Biochemist: The target is protein yippee-like 1 isoform X1 from Erythranthe guttata: MEGPSLVCYEQNKDTRFFVCRHCKTHLSLYSEMLYRYPTSHVAIFGSMVNVDLLSDKHPIEPGETSAAAFCINCESQVGYKFIALRLETYALKTGRFMVDTSELLFWNGNHMVYADSGVPVQNA

The starting binder is a nanobody, numbered sequentially rather than by an antibody scheme: QVQLQESGGGLVQPGGSLRLSCAASGSTRWILDFGWYRQPPGKQREWVATISIFGSTDYADSVKGRFAISRDNAKNTVYLQMNDLKPEDTAVYYCNAETFEGESWGQGTQVTVSS

The two are predicted to dock like this:
């Protein structure tokens, strides 16, 4: 059985989105990135596309669970989805994703760049 | 917020090893990274190593190959294994943690490498 059709964003001067660093599968829009923590290579996203989830077997705290998020094409882990949170903040809310920006490339409207450094990808 | 307590410092001969630990307490559920910094006598604090919540590590050139940072997210603890210690590694070592709300620092632990 073939997997589901992938969501693909238009790639032009007016669009901004993130893709998997390894296979370039589209993963989220720039407008879905809510908070960024550059030193830690972490960003909080409101939603993602083309990811599979694996529920956390061993939650860190009672009443909190997360699911590991994987690119559905290459199976690289891109982060976690917050499934249940004991205490929400303005950054930590159920349904949001904590994403490893070192696993992403970014279409900035002109070039594909590494998401955490902004350095253009060679031959992109 | 997050409180950090280092341990494991001490006096060691050149070529020896030490393992530093830093335990986080308080609001510890999502520590985005831990870092180790050091302040040699009479010098400014300098970065040593960082480990992210995803396990990615980075090191200052002066310690690459000799030091190893690791973390245990379930215990909210970061470690620094220091091997092949040299007199220039003498410093107060500080633990640092970044959270969604900002960063926290420990009070430091003394490492002295001397004959």
């Amino acid at each position: 059985m073939e997997g589901p059709s992938l969501v693909c964003y238009e790639q032009n001067k007016d669009t901004r989105f993130f893709v998997c660093r390894h296979c370039k599968t589209h993963l989220s829009l720039y407008s879905e990135m809510l908070y960024r923590y550059p030193t830690s290579h972490v960003a909080i996203f409101g939603s993602m596309v083309n990811v599979d989830l694996l529920s956390d077997k061993h939650p860190i705290e009672p009443g909190e669970t997360s699911a590991a998020a994987f690119c559905i094409n290459c199976e690289s882990q891109v982060g976690y989805k917050f499934i249940a949170l004991r205490l929400e903040t303005y950054a930590l809310k159920t349904g949001r994703f904590m994403v490893d920006t070192s696993e992403l490339l970014f279409w900035n409207g002109n070039h594909m760049v590494y998401a955490d450094s902004g350095v253009p990808v060679q031959n992109a | 917020q997050v409180q950090l307590q280092e341990s494991g410092g001490g006096l060691v001969q050149p070529g020896g090893s030490l393992r530093l630990s830093c335990a986080a307490s308080g609001s510890t559920r999502w520590i985005l990274d831990f870092g180790w910094y050091r302040q040699p006598p009479g010098k400014q604090r300098e970065w040593v190593a960082t480990i992210s919540i995803f396990g990615s590590t980075d090191y200052a050139d002066s310690v690459k190959g000799r030091f190893a940072i690791s973390r245990d997210n379930a215990k909210n603890t970061v470690y620094l294994q220091m091997n092949d210690l040299k007199p220039e590694d003498t410093a107060v070592y500080y633990c640092n943690a970044e959270t969604f709300e900002g960063e926290s620092w420990g009070q430091g632990t003394q490492v002295t490498v001397s004959s």

Where does it sit?

Structural biologist: Every structure and effect here rests on a computed model of the interface, not on measurement. The nanobody covers a largely hydrophobic patch including target Tyr37, Val42, Phe82 and Met98, bordered by polar Ser40 and Glu64. Each design modifies the incumbent, the best binder so far, and is compared with it.

Biochemist: Does L32N with E101S help or hurt?

Structural biologist: It is predicted to hurt badly. Leu32 in CDR1 rests against target Tyr37 and Val42, while Glu101 in CDR3 only grazes target Thr89. The variant cannot be placed reliably, so blaming lost hydrophobic packing is an inference.

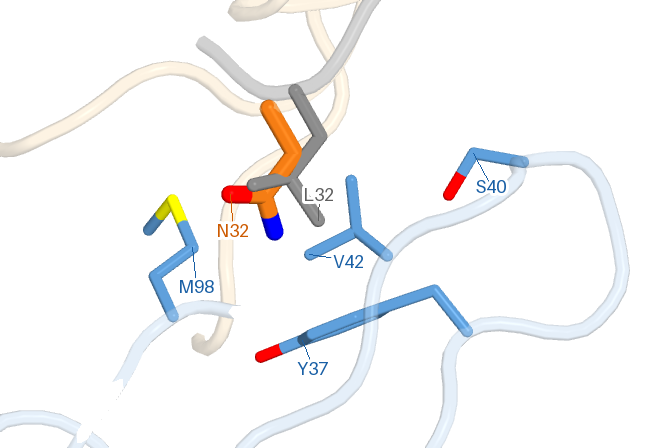
L32N beside target Tyr37 and Val42, with the old side chain gray, the new one orange and target residues blue. Dashes in these pictures mark polar contacts in a single prediction; the discussion ignores those that don't recur across predictions.

Biochemist: My colleague thinks D58R with E98Q binds more poorly. Is that true?

Structural biologist: No, predicted binding is stronger, making this the incumbent. In CDR2, Arg58 brushes target Thr39, where aspartate had no lasting contact. Gln98 in CDR3 gives up a hydrogen bond to target Ser40, and binder Trp30 gains target Ile60. These contacts don't clearly explain the improvement.

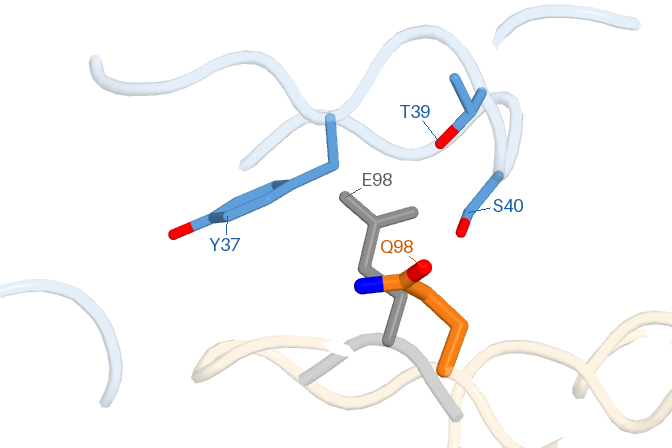
E98Q near target Tyr37, Thr39 and Ser40.

Biochemist: Comment on whether D33S favours or disfavours binding.

Structural biologist: It greatly favours predicted binding and is carried forward. Both side chains at this CDR1 position hydrogen-bond to target Ser40, but serine probably does so without the cost of partly burying a charge. Binder Arg58 also gains target His41, and binder Phe100 gains target Ala91.

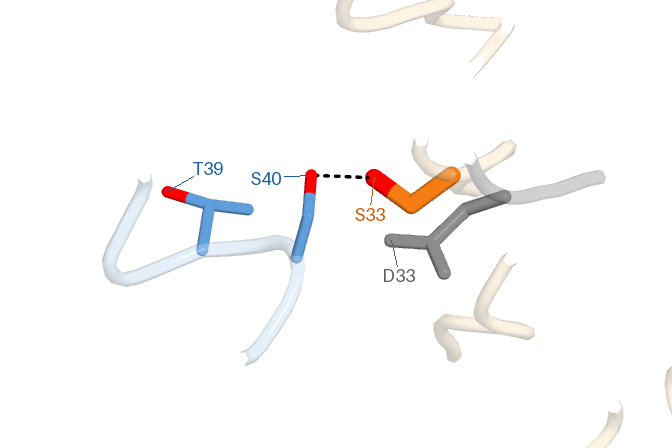
D33S beside target Thr39 and Ser40.

Biochemist: What is the expected outcome of W30Q with F54M?

Structural biologist: Probably much weaker binding. Trp30 in CDR1 lies against target Ile60, Phe82, Leu92 and Met98; glutamine merely skims the surface. Phe54 in CDR2 nestles among target Val42, Tyr80, Met98, Val99 and Asp100; methionine shifts toward target Gln77 and Val78. Either aromatic loss could be responsible.

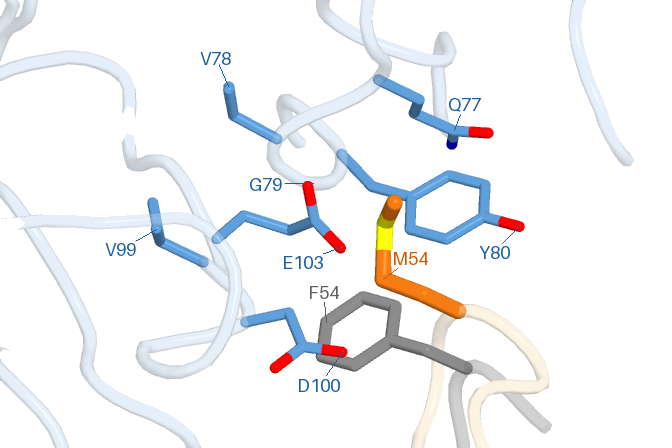
F54M with target Gln77, Val78, Tyr80 and Asp100.

Biochemist: Is the binder worse after L32F and R58I?

Structural biologist: Yes, it is predicted to bind far worse. Phe32 keeps leucine's partners and adds target Ser40, while Ile58 still meets target His41. The contacts don't explain the drop, though crowding or the lost charge might.

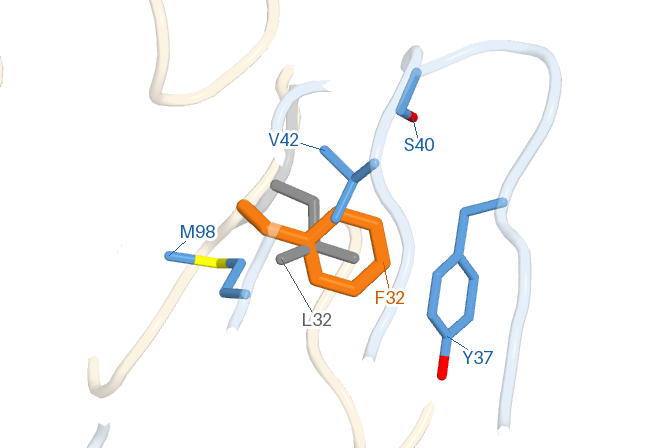
L32F against target Tyr37, Ser40 and Val42.

Biochemist: Do W30E and F100Y help or hurt?

Structural biologist: They hurt predicted binding. Tyr100 in CDR3 preserves phenylalanine's packing against target Tyr37, Ile44, Ala91 and Leu92. Glu30 retains just a glancing contact with target Leu92, so a charge replacing the hydrophobic ring seems the likelier cause.

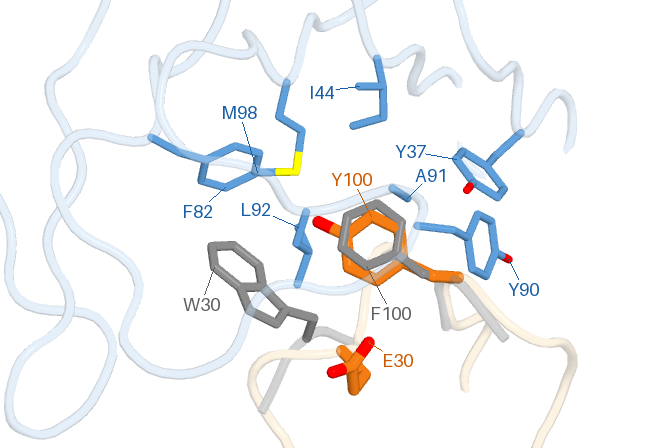
W30E and F100Y with target Tyr37, Phe82 and Leu92.

Biochemist: Is my colleague justified in thinking L32K with F54Y binds more poorly?

Structural biologist: Yes, modelled binding is much poorer, with no dependable arrangement of the complex. Lysine would bring charge to target Tyr37 and Val42, and tyrosine a hydroxyl to phenylalanine's niche, but their effects cannot be separated.

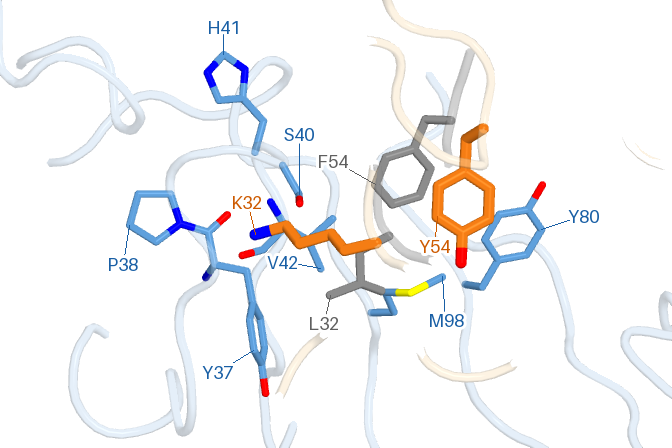
L32K and F54Y laid onto the earlier design's pose, near target Tyr37, Val42 and Tyr80.

Biochemist: Would W30Y with Q98E favour or disfavour binding?

Structural biologist: The pair favours predicted binding and joins the incumbent. Tyr30 keeps target Ile60, Phe82 and Leu92, adding a hydrogen bond to target Glu64 and a backbone one to target Glu61. Its ring and hydroxyl plausibly suit this boundary between oily and polar surface. Restored Glu98 meets target Tyr37 and hydrogen-bonds to target Ser40, while binder Glu103 gains a hydrogen bond to target Thr39. Neither replacement earns sole credit.

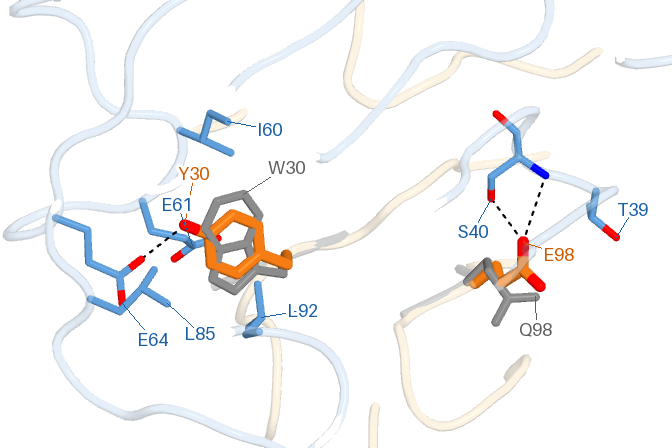
W30Y and Q98E with target Ser40, Ile60, Glu61 and Glu64.

Biochemist: What should we expect from R58D with F100V?

Structural biologist: Diminished binding is the prediction. Asp58 loses arginine's contact with target His41 and its hydrogen bond to the target Thr39 backbone. The smaller Val100 keeps a backbone hydrogen bond to target Tyr90 but no longer reaches target Ile44. Both losses may contribute.

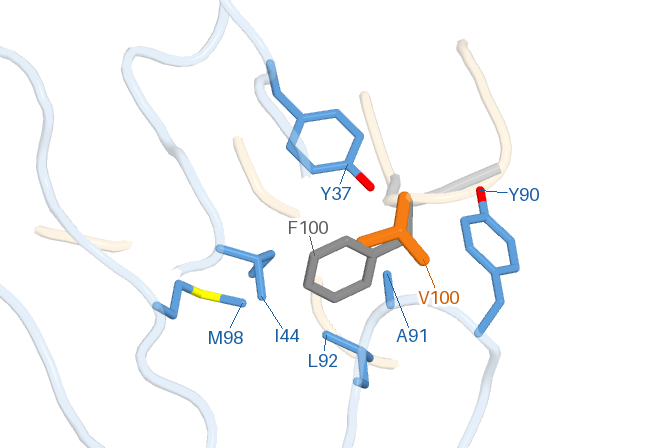
F100V among target Tyr37, Ile44, Tyr90 and Leu92.

Biochemist: Do F54D and E101Q make a worse binder than the incumbent?

Structural biologist: Yes, far worse in the model, which finds no trustworthy placement. Binder Glu101 only brushes target Tyr90, so I suspect Asp54, which would put a negative charge in a hydrophobic niche beside target Asp100.

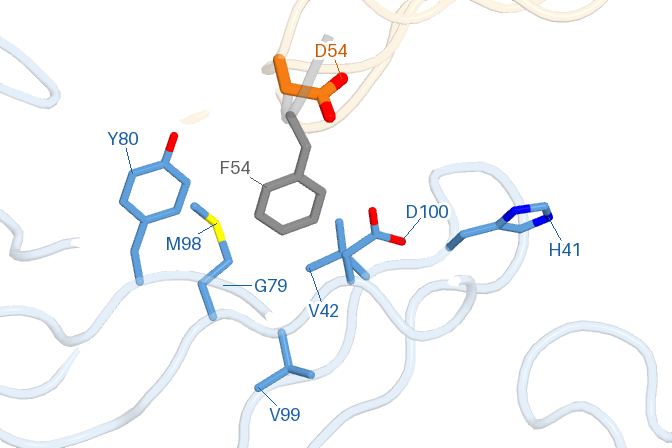
F54D near target Val42, Tyr80, Met98 and Asp100.

Biochemist: Does R29I with F54H help or hurt?

Structural biologist: It hurts computed binding severely. In CDR1, Ile29 touches target Ile60 and Glu61 but forfeits arginine's salt bridge to target Glu64 and hydrogen bond to the target Leu87 backbone. Of phenylalanine's partners, the more polar His54 keeps only target Asp100.

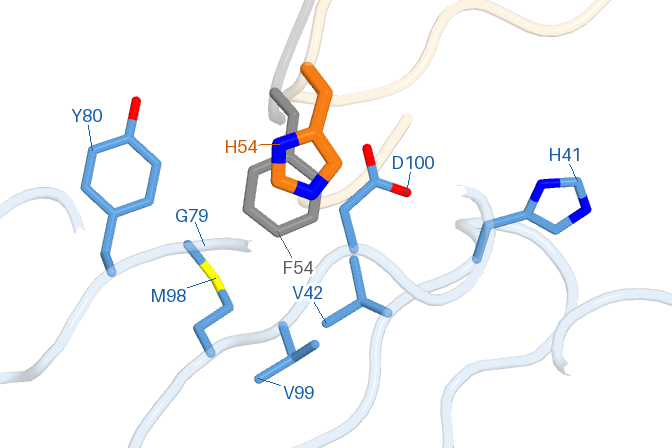
F54H with target Val42, Tyr80 and Asp100.

Biochemist: My colleague suspects S56K with F100P weakens binding. Your opinion?

Structural biologist: No, predicted binding is comparable, and the incumbent stays. Lys56 in CDR2 forms salt bridges with target Asp100 and Glu103, where serine hardly made contact. Pro100 loses target Ile44 and Ala91 and, lacking an amide hydrogen, the backbone bond to target Tyr90. Gain and loss may cancel.

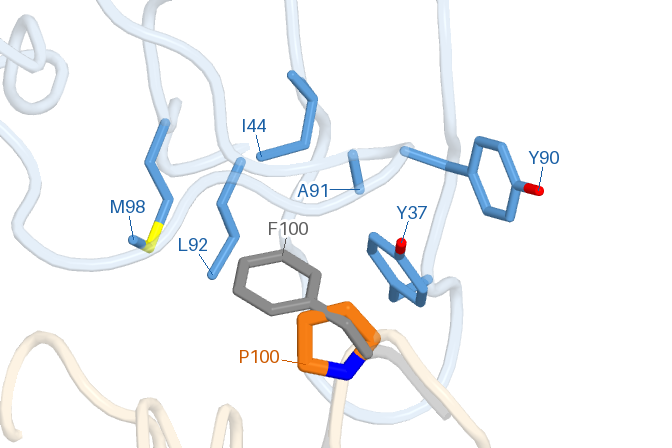
F100P beside target Tyr37, Tyr90 and Leu92.

Biochemist: Tell me whether L32Y with R58Y favours or disfavours binding.

Structural biologist: It strongly disfavours modelled binding. Tyr32 adds target Ser40, while binder Ser33 loses its packing there, suggesting crowding. Tyr58 keeps target His41 but drops the hydrogen bond to target Thr39.

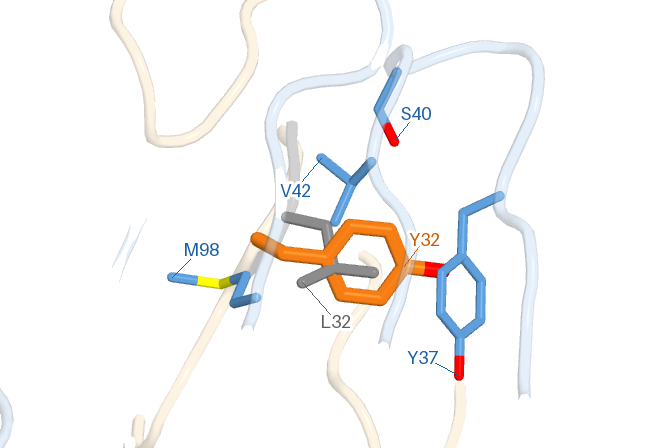
L32Y against target Tyr37, Ser40 and Val42.

Biochemist: What is the expected result of R29N with I53L?

Structural biologist: Probably reduced binding. Short, neutral Asn29 keeps target Glu61 but loses target Glu64 and Leu87. In CDR2, the differently branched Leu53 holds target Met98 but releases target Ile60.

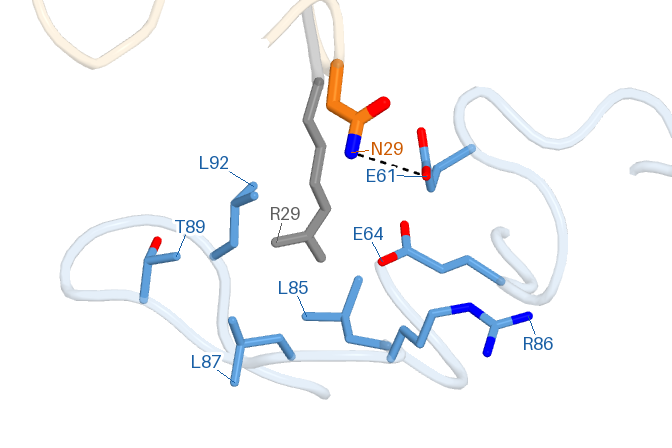
R29N near target Glu61, Glu64 and Leu87.

Biochemist: Is the design with S33D and E98F a worse binder?

Structural biologist: Yes, it is predicted to bind worse. Phe98 leans on target Thr39 but cannot supply glutamate's hydrogen bonds to target Ser40. Asp33 still bonds to that serine, yet restores a residue that fared worse earlier.

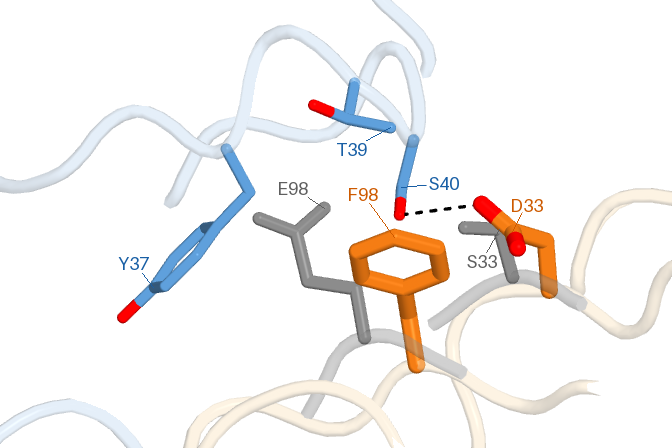
S33D and E98F with target Tyr37, Thr39 and Ser40.

Biochemist: Do S33W and F54Y help or hurt?

Structural biologist: They hurt predicted binding greatly. Bulky Trp33 presses against target Thr39 and Ser40 without serine's hydrogen bond. Tyr54 keeps phenylalanine's partners and bonds to the target Met98 backbone, but binder Tyr30 loses its hydrogen bonds, suggesting that CDR1 is displaced.

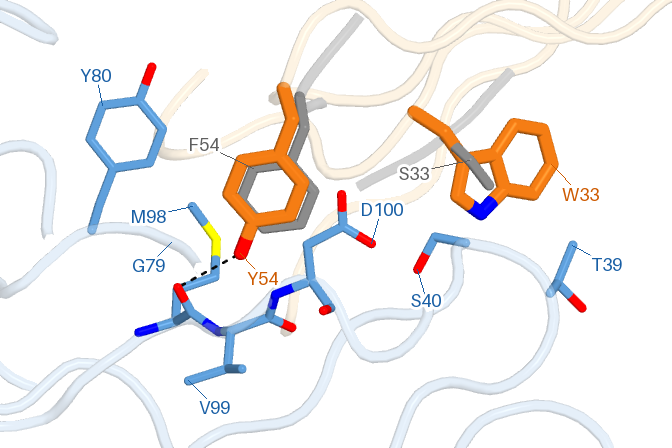
S33W and F54Y with target Ser40, Tyr80 and Met98.

Biochemist: Which design is best overall?

Structural biologist: The one carrying W30Y, D33S and D58R, with Glu98 restored. Its interface is confidently modelled, and it is predicted to bind far better than the start: QVQLQESGGGLVQPGGSLRLSCAASGSTRYILSFGWYRQPPGKQREWVATISIFGSTRYADSVKGRFAISRDNAKNTVYLQMNDLKPEDTAVYYCNAETFEGESWGQGTQVTVSS

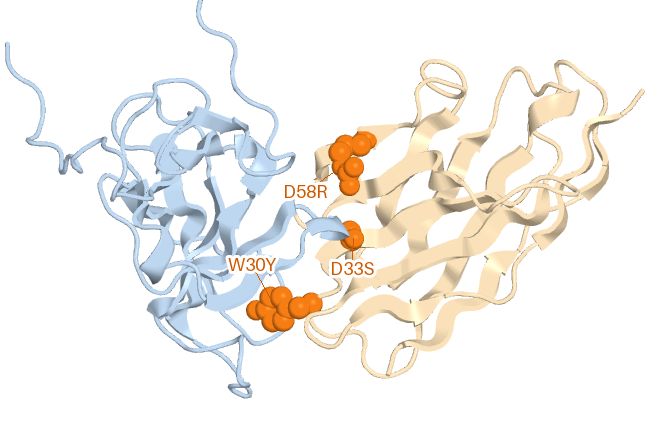
The final complex, with the target pale blue, the binder pale orange and side chains differing from the start as orange spheres.

Biochemist: What does this target want from a binder?

Structural biologist: The predictions favour hydrophobic packing edged by polar bonds. On the binder, that means Phe54 against target Val42, Tyr80 and Met98, Leu32 against target Tyr37, and an aromatic at 30, preferably tyrosine, near target Phe82. Phe100 suits the patch around target Ile44, though proline is tolerated alongside Lys56.

Around that core, they favour Arg29 for target Glu64, Arg58 for target Thr39 and His41, and small, neutral Ser33 plus a polar residue at 98 for target Ser40. They discourage charge or bulk at binder position 33, polar or aromatic residues at 32, losing the ring at 30, and replacing Phe54. Only D33S is tested alone, so the other preferences are inferred from paired replacements.